# Shaping a nanobody to rhamnogalacturonan endolyase

How can a binder settle on a surface where aromatic rings lie among charges of both signs? Rings offer broad faces to pack against, but a charge that loses its surrounding water needs a partner in return. This is the problem posed by a patch of strands and loops on rhamnogalacturonan endolyase from Lamiales, whose sequence here may be a single domain.

Target: MDEREERGDSALFVEIDNGIVKITLSNPAGMITSIWYKNITNVLEYRLVEGRRGYYDIMWGKPDRNVSYFDRLECQSIRIVGETDDQVEVSFTRTWHQFLDGEVPLNIDKRYIVLRGLSGFYSYANLEHMAGWPDLNIYEARIAFKLHQDMIARTVGACGPSEVVGSFVV

Starting nanobody (VHH): QVQLVESGGGLVQVGGSLRLSCVVSGSDFDPYILGWYRQAPGKRREMVADIFYYGYTNYAGSVKGRFTISRDNAKKTSYLQMNNVKPEDTGVYYCRLVDRDEYWGQGTQVTVSS

A model of the two together, with the target as the first chain:
């Protein structure tokens, strides 16, 4: 029996669940499409299209042009970096090519790490500028979480680095 | 079906002031970058100012200190306050929005007269 993750070329997402938090990630772009806490409802705004719920982005420009660009760091490939009883680490990558318009001239490696027993997950993005690539200005780099409005609340207290900060009053 | 509607253009005397507005409407977009570009006859369209969702701004060197861009995120509106205008500020001013895609308004004419 094929698992949804093992049929990734036909699956629209990758699911990582430690029994406390469950995240889903678009395949192969690596966008965060849902976050479930203790099997309660998805805290992201699920009525938005999947690419606009949870994502890294960069606002950037070229030094010799007065134009600003926006890149959501959509990736091209996925790899399971490690899978043990205590953790899962997934890598989403994008390689920049000089003939790709509109993409920030950086290689991207987005990581998502879920640990046993924690009520959250870790994520980071490695960005690499190779020798000979065009110069760039990075104006802003973010990770965005679009929260479901009915679920928005400010969490007060100590949140560990592995916890998902998914509630804000806006 | 994103729409950008500029307003506030017109005739202004050298040294005067003018305020442009751009209202963005539609669904399924995030207005991460709002901006103003201008085009004088026979010239390429050039950036005037950009403002990012959380307030970071960029200005063309020719307008720094004279023009101010601002935005109201609740109203999905950007404003360009043009002070101490000069003849070289004459042109069609276009509102720009960047989400994943780039969107433009129809433009509003600004004419600086002496």
């Amino acid at each position: 029996m094929d698992e949804r993750e093992e049929r990734g070329d036909s699956a629209l997402f990758v699911e990582i669940d430690n029994g406390i938090v469950k995240i889903t990630l678009s395949n192969p772009a690596g966008m965060i499409t849902s976050i479930w806490y203790k099997n309660i409802t998805n805290v992201l705004e699920y009525r938005l299209v999947e690419g606009r719920r949870g994502y890294y982005d960069i606002m950037w420009g070229k030094p010799d042009r007065n134009v600003s660009y926006f890149d959501r760091l959509e990736c091209q490939s996925i790899r399971i970096v490690g899978e043990t009883d205590d953790q899962v680490e997934v890598s989403f990558t994008r390689t920049w090519h000089q003939f790709l318009d509109g993409e920030v001239p950086l290689n991207i490696d987005k990581r998502y790490i879920v640990l046993r027993g924690l009520s959250g997950f870790y994520s980071y993005a490695n960005l690499e500028h190779m020798a000979g690539w065009p110069d760039l200005n990075i104006y802003e780099a973010r990770i965005a979480f679009k929260l479901h409005q009915d679920m928005i609340a400010r969490t007060v207290g100590a949140c560990g680095p592995s916890e998902v900060v998914g509630s804000f009053v806006v | 079906q994103v729409q950008l509607v500029e307003s506030g253009g017109g005739l202004v005397q050298v040294g005067g002031s003018l305020r442009l507005s751009c209202v963005v409407s539609g669904s399924d977009f995030d207005p991460y970058i709002l901006g103003w570009y201008r085009q004088a006859p026979g010239k390429r369209r050039e950036m005037v100012a950009d403002i990012f969702y959380y307030g970071y701004t960029n200005y063309a060197g020719s307008v720094k200190g004279r023009f101010t861009i601002s935005r109201d995120n609740a109203k999905k509106t950007s404003y360009l306050q043009m002070n101490n205008v000069k003849p070289e500020d004459t042109g069609v001013y276009y509102c720009r929005l960047v989400d994943r895609d780039e969107y433009w308004g129809q433009g509003t004419q600004v004419t600086v007269s002496s």

Nothing here is measured: the structures are computed, and each change in binding reflects how a model rates the predicted interface. Residues are numbered sequentially along each chain, without an antibody numbering scheme. Each step swaps residues in the parent, the best binder so far, which at the outset has no reliable placement on the target.

## p.Asp50Glu

Q: How is binding affected by p.Asp50Glu in CDR2?

A: Hardly at all, by prediction. Glutamate keeps the negative charge and reaches one carbon farther, but neither version docks convincingly. The parent stays.

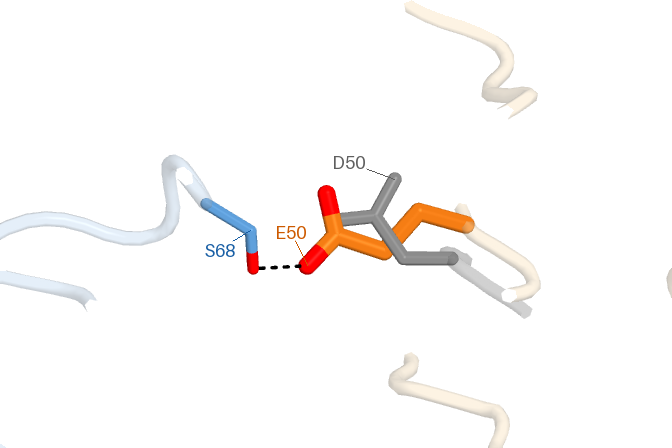
p.Asp50Glu near target Ser68, with the old side chain gray, the new one orange and target residues blue. These views use one predicted model apiece and draw its polar contacts as dashes; the text counts only contacts that most of the models share.

## p.Tyr56Glu and p.Val98Trp

Q: What is the verdict on p.Tyr56Glu in CDR2 with p.Val98Trp in CDR3: help, hindrance or neither?

A: A predicted hindrance, so both are dropped. One swap turns a ring into an acid and the other adds much bulk. Without a dependable pose, neither can be singled out.

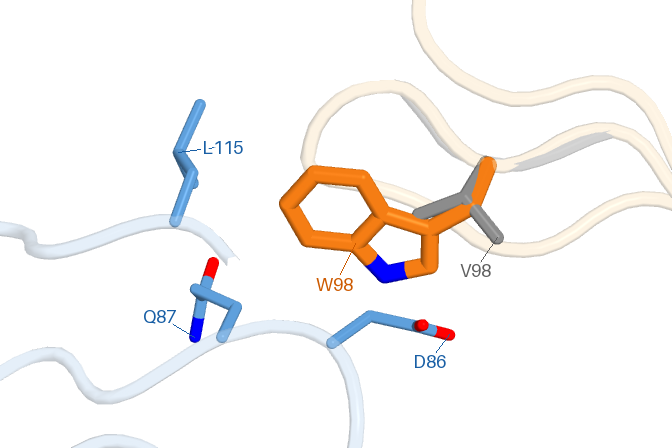
p.Val98Trp with target Asp86, Gln87 and Leu115, the old binder laid onto the new pose.

## p.Asp30Thr

Q: Is the interaction likely to be reinforced by p.Asp30Thr in CDR1?

A: No, it is predicted to be undermined, and Asp30 stays. Threonine removes a negative charge and branches near the backbone. Either could matter, but there are no trustworthy contacts to consult.

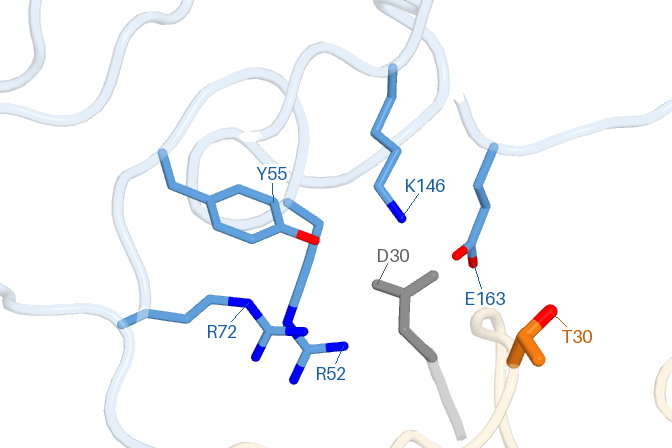
p.Asp30Thr with target Arg52, Tyr55, Arg72, Lys146 and Glu163.

## p.Arg96Gly

Q: What should we expect from p.Arg96Gly in CDR3?

A: Expect weaker binding. Glycine gives up a long, positive side chain and may loosen the base of the loop, though both poses are too uncertain to confirm a cause. Arg96 is retained.

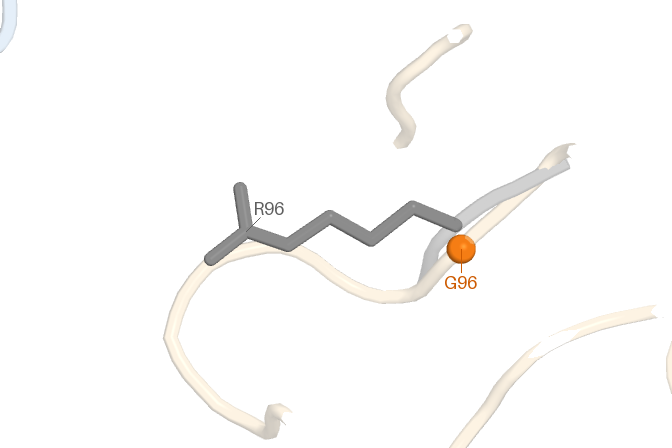
p.Arg96Gly, with the old binder laid onto the new pose and no target residue close enough to draw.

## p.Asp99Ser

Q: Is p.Asp99Ser in CDR3 likely to strengthen binding?

A: No, the model expects it to weaken binding. Serine can hydrogen-bond but cannot form a salt bridge. With neither binder firmly placed, no particular lost partner can be named, and the parent stands.

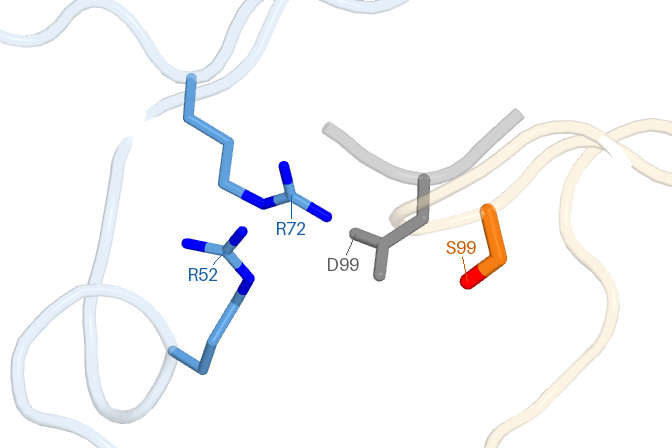
p.Asp99Ser with target Arg52 and Arg72.

## p.Ile33Leu

Q: Were the binder to carry p.Ile33Leu in CDR1, how would it fare?

A: Worse than the parent, as modelled, so Ile33 remains. The two side chains are equally large but branch at different carbons. That hints that shape matters here, although no reliable pose shows how.

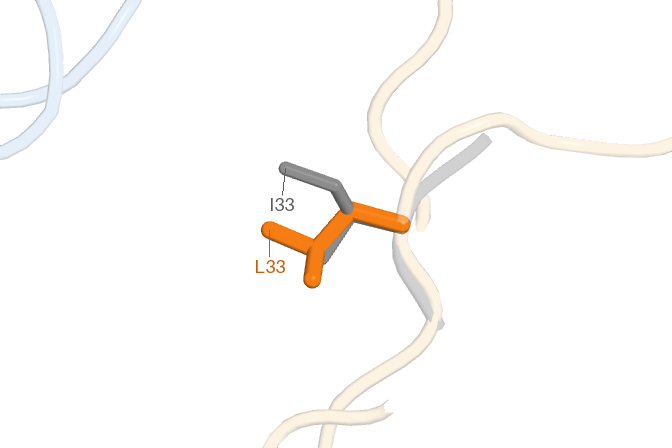
p.Ile33Leu, with the old binder laid onto the new pose and no target residue within drawing range.

## p.Phe29Ile and p.Tyr56Arg

Q: How does binding respond to p.Phe29Ile in CDR1 with p.Tyr56Arg in CDR2?

A: Positively, in the prediction, and this pair becomes the new parent. A credible pose now appears, with binder Arg56 lying against target Tyr139. Arginine's long chain and flat, positive tip suit an aromatic face. Ile29 has no consistent target contact, yet it could influence its loop's shape, so the gain belongs to the pair.

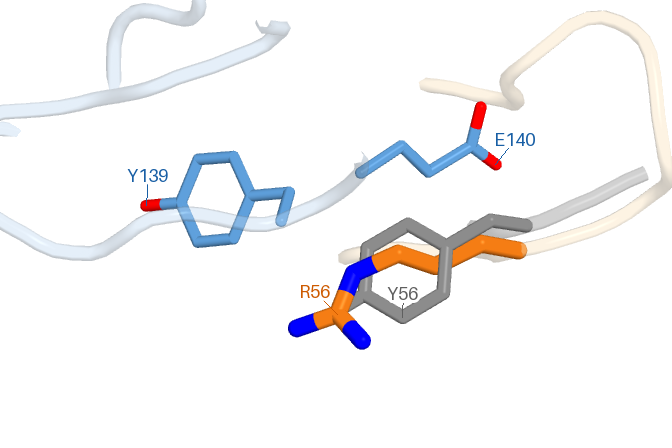
p.Tyr56Arg with target Tyr139 and Glu140.

## p.Tyr53Asp

Q: Does p.Tyr53Asp in CDR2 help, hinder or do neither?

A: It is a large predicted hindrance and is set aside. Binder Tyr53 has no lasting contact with the target, yet with aspartate in its place the pose becomes unreliable. The contacts do not explain this.

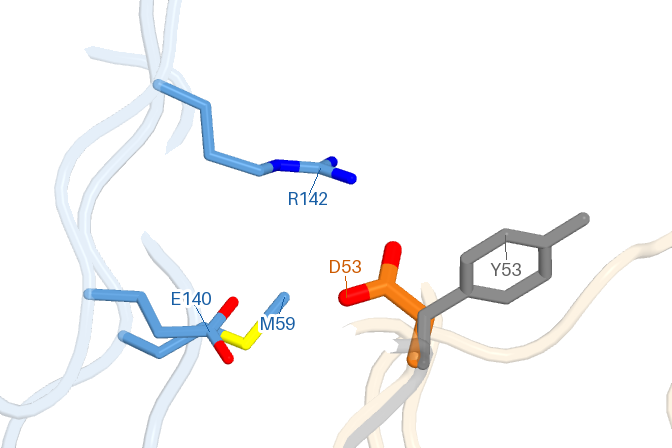
p.Tyr53Asp with target Met59, Glu140 and Arg142, the variant laid onto the earlier design's pose.

## p.Asp28Thr and p.Ile33Tyr

Q: Are p.Asp28Thr and p.Ile33Tyr, both in CDR1, likely to reinforce the interaction?

A: No, they are predicted to undermine it badly, and neither is kept. In the parent, Asp28 makes a backbone hydrogen bond with target Arg52, and Ile33 rests on target Ser68 and Tyr69. The variant has no dependable pose. Tyrosine may crowd a site that is particular about shape, or threonine may disturb the loop; this step cannot separate them.

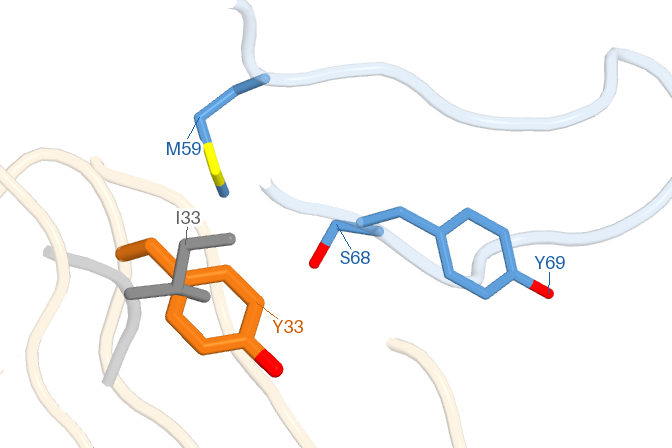
p.Ile33Tyr with target Met59, Ser68 and Tyr69.

## p.Tyr32Pro

Q: What would you expect if p.Tyr32Pro were made in CDR1?

A: Expect much stronger binding, and the swap is carried forward. Binder Tyr32 hydrogen-bonds to target Tyr55 and Lys146 and packs against Met59, Phe70 and Arg142. Proline keeps only the contact with Phe70, so the contacts alone do not account for the gain. Plausibly, its compact ring suits that aromatic face while stiffening CDR1 and letting the neighboring residues sit better.

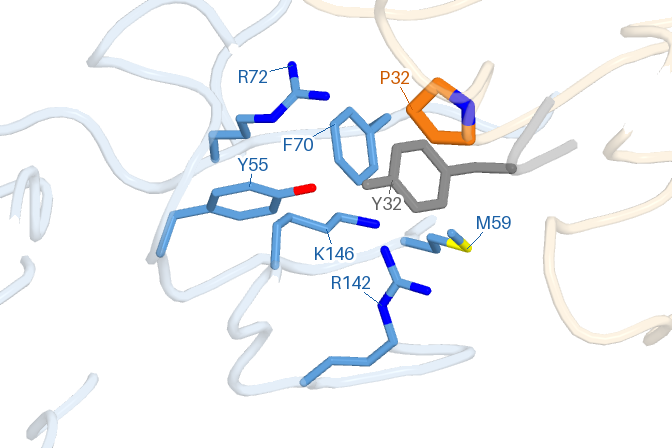
p.Tyr32Pro with target Tyr55, Met59, Phe70, Arg72, Arg142 and Lys146.

## p.Asp50His

Q: Is p.Asp50His in CDR2 likely to strengthen binding?

A: No, predicted binding falls sharply, and the parent is unchanged. Binder Asp50 hydrogen-bonds to target Ser68, whereas the histidine variant cannot be placed with confidence. A bulkier, mostly neutral ring may be a poor substitute for a carboxylate here. The earlier indifference to glutamate fits that reading, though it comes from a binder with no settled pose.

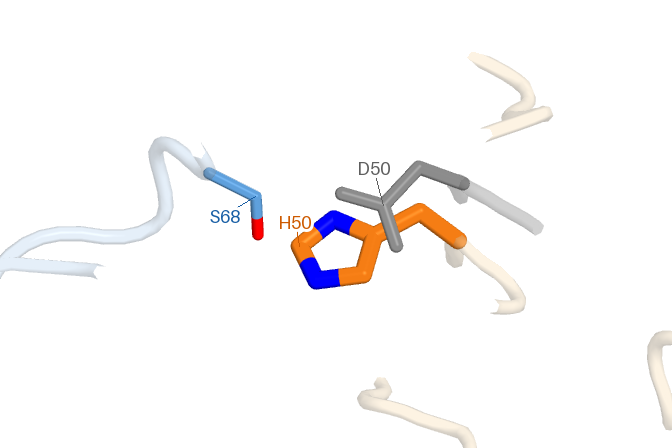
p.Asp50His beside target Ser68.

## p.Tyr53Asp in the Pro32 parent

Q: Were the present parent to carry p.Tyr53Asp, how would it fare?

A: Better, by prediction, and the swap joins the parent. Binder Tyr53 only grazes target Met59 and Arg142, while Asp53 forms a salt bridge with that arginine. Next door, binder Tyr54 gains packing on target Met59 and Glu140. In exchange, binder Asp30 loses its salt bridge to target Lys146, and binder Phe52 leaves target Glu140.

The two parents given this swap differ only at position 32. Proline there may permit a fit in which the aspartate can use target Arg142, a residue that binder Tyr32 had packed against.

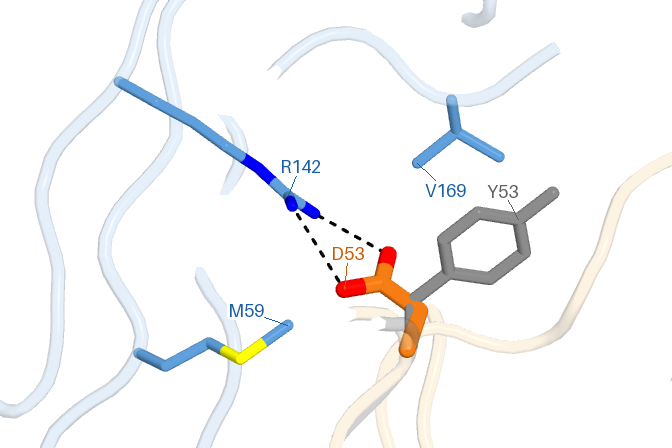
p.Tyr53Asp with target Met59, Arg142 and Val169.

## p.Asp30Glu

Q: How is binding affected by p.Asp30Glu in CDR1?

A: It isn't, really, as far as the model can tell. Asp30 has no stable partner in this parent, and the longer glutamate merely brushes target Glu163. The charge is preserved without gaining a useful pairing, and Asp30 stays.

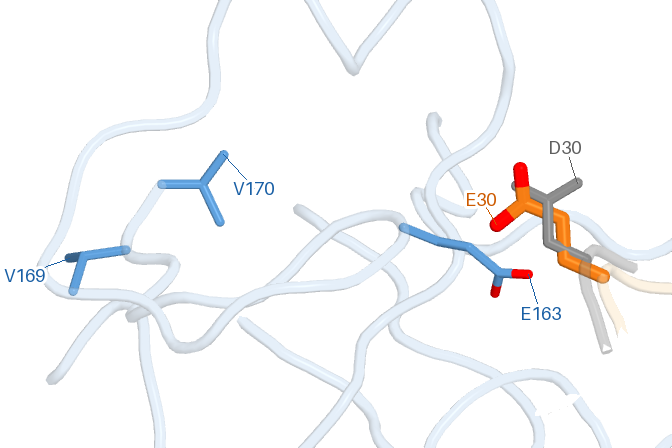
p.Asp30Glu with target Glu163, Val169 and Val170.

## p.Ser27Asn, p.Pro31Leu and p.Arg100Asp

Q: What is the verdict on p.Ser27Asn and p.Pro31Leu in CDR1, together with p.Arg100Asp in CDR3?

A: A predicted help, and all three are adopted. Binder Arg100 forms a salt bridge with target Glu74. Asp100 pairs instead with target Arg52 and Arg72, at the price of sitting near the like-charged Glu74.

Binder positions 27 and 31 have no persistent target contact before or after, but their neighbors gain some. Asp28 packs on target Val49 and makes a backbone hydrogen bond with target Arg52, while Asp30 bridges to target Arg72. The charge reversal is an appealing explanation, but a reshaped CDR1 could contribute just as well.

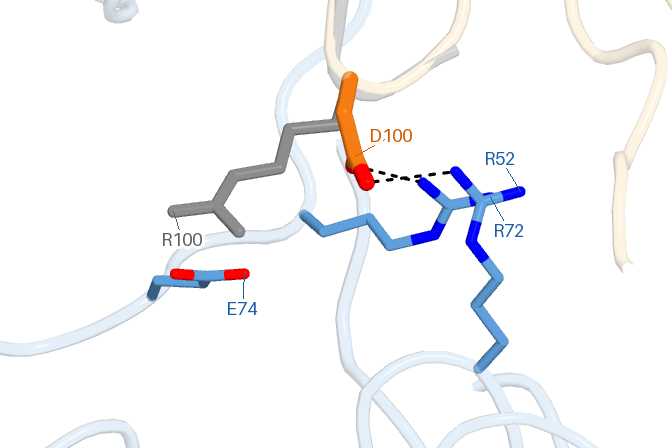
p.Arg100Asp with target Arg52, Arg72 and Glu74.

## p.Ile29Val and p.Asp99Ser

Q: Is the interaction likely to be reinforced by p.Ile29Val in CDR1 with p.Asp99Ser in CDR3?

A: No, it is predicted to stay much as it is, and the parent stands. Isoleucine and valine both just skim target Arg52. Serine replaces the salt bridges from binder Asp99 to target Arg52 and Arg72 with a hydrogen bond to Arg72. Binder Asp30 gains packing on target Arg52 but loses a salt bridge to Lys146, which this parent has regained.

Alone, p.Asp99Ser lowered predicted binding in the starting design. Perhaps binder Asp100 now supplies enough negative charge to cushion the loss.

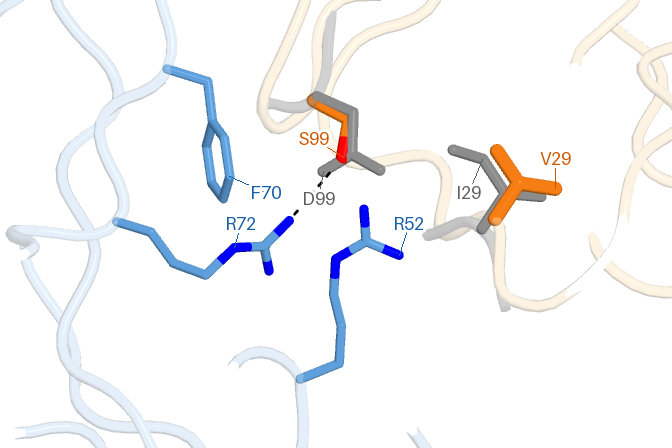
p.Asp99Ser and p.Ile29Val with target Arg52, Phe70 and Arg72.

## p.Ile29Leu

Q: What should we expect from p.Ile29Leu in CDR1?

A: Expect roughly unchanged binding. Leucine, like isoleucine, makes only glancing contact with target Arg52, so moving the branch probably changes little that the target meets. Ile29 is retained.

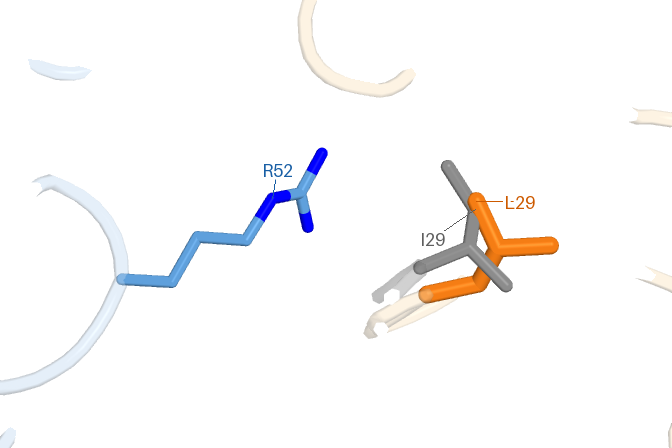
p.Ile29Leu beside target Arg52.

## p.Val98Tyr

Q: Is p.Val98Tyr in CDR3 likely to strengthen binding?

A: No, it is neutral in the model, and Val98 stays. Valine already sits on target Phe70. Tyrosine keeps that contact and adds target Tyr69, while binder Ile33 also reaches Phe70. The extra packing brings no evident predicted benefit, and the contacts do not say why.

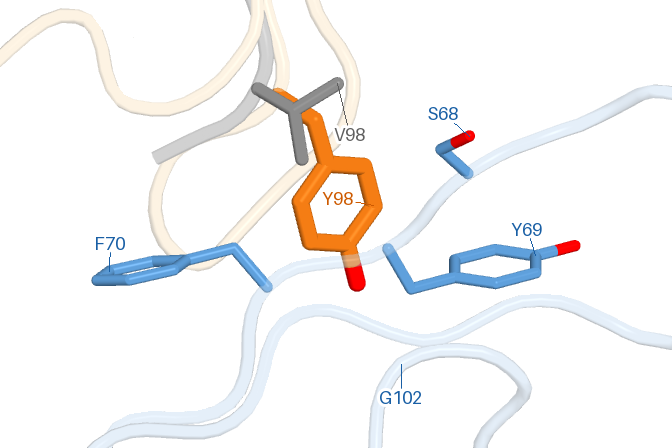
p.Val98Tyr with target Ser68, Tyr69, Phe70 and Gly102.

## The resulting nanobody

The best design overall carries p.Ser27Asn, p.Phe29Ile, p.Pro31Leu, p.Tyr32Pro, p.Tyr53Asp, p.Tyr56Arg and p.Arg100Asp. Its predicted binding is far better than that of the start, and its interface is modelled with confidence.

Final sequence: QVQLVESGGGLVQVGGSLRLSCVVSGNDIDLPILGWYRQAPGKRREMVADIFDYGRTNYAGSVKGRFTISRDNAKKTSYLQMNNVKPEDTGVYYCRLVDDDEYWGQGTQVTVSS

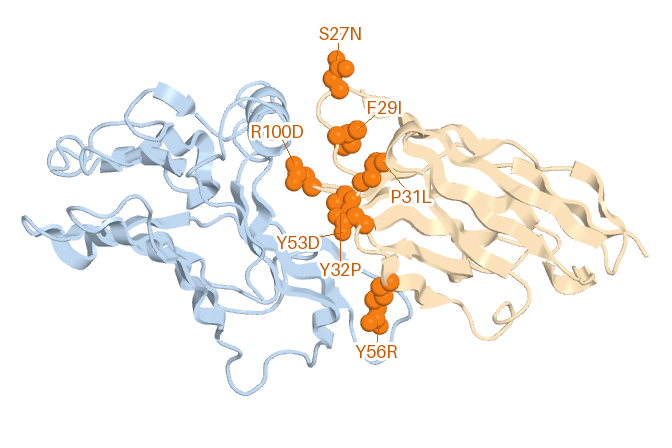
The whole final complex, with the target pale blue, the binder pale orange and side chains that differ from the start shown as orange spheres.

## What this target wants

The predictions favor close nonpolar packing on the target's strands. Binder Pro32 and Val98 meet target Phe70, and binder Ile33 covers target Met59, Ser68 and Tyr69. Binder Phe52 and Tyr54 share target Met59, and both join binder Arg56 in engaging target Tyr139, with Tyr54 hydrogen-bonding to its backbone. In the framework, Met47 rests on target Asn66.

They also favor acids facing the target's positive groups. Binder Asp53 pairs with target Arg142, binder Asp30 with target Arg72 and Lys146, and binder Asp99 and Asp100 with target Arg52 and Arg72. Binder Asp28 adds a backbone hydrogen bond to target Arg52, while binder Asp50 and Arg96 hold target Ser68 through hydrogen bonds.

The models argue against histidine at binder position 50, glycine at 96, threonine at 30 and leucine at 33, though the last three are judged without a reliable pose. Aliphatic exchanges at 29 and tyrosine at 98 offer little. Above all, the predictions favor choosing neighbors together: aspartate at 53 is a liability with tyrosine at 32 and an asset with proline there.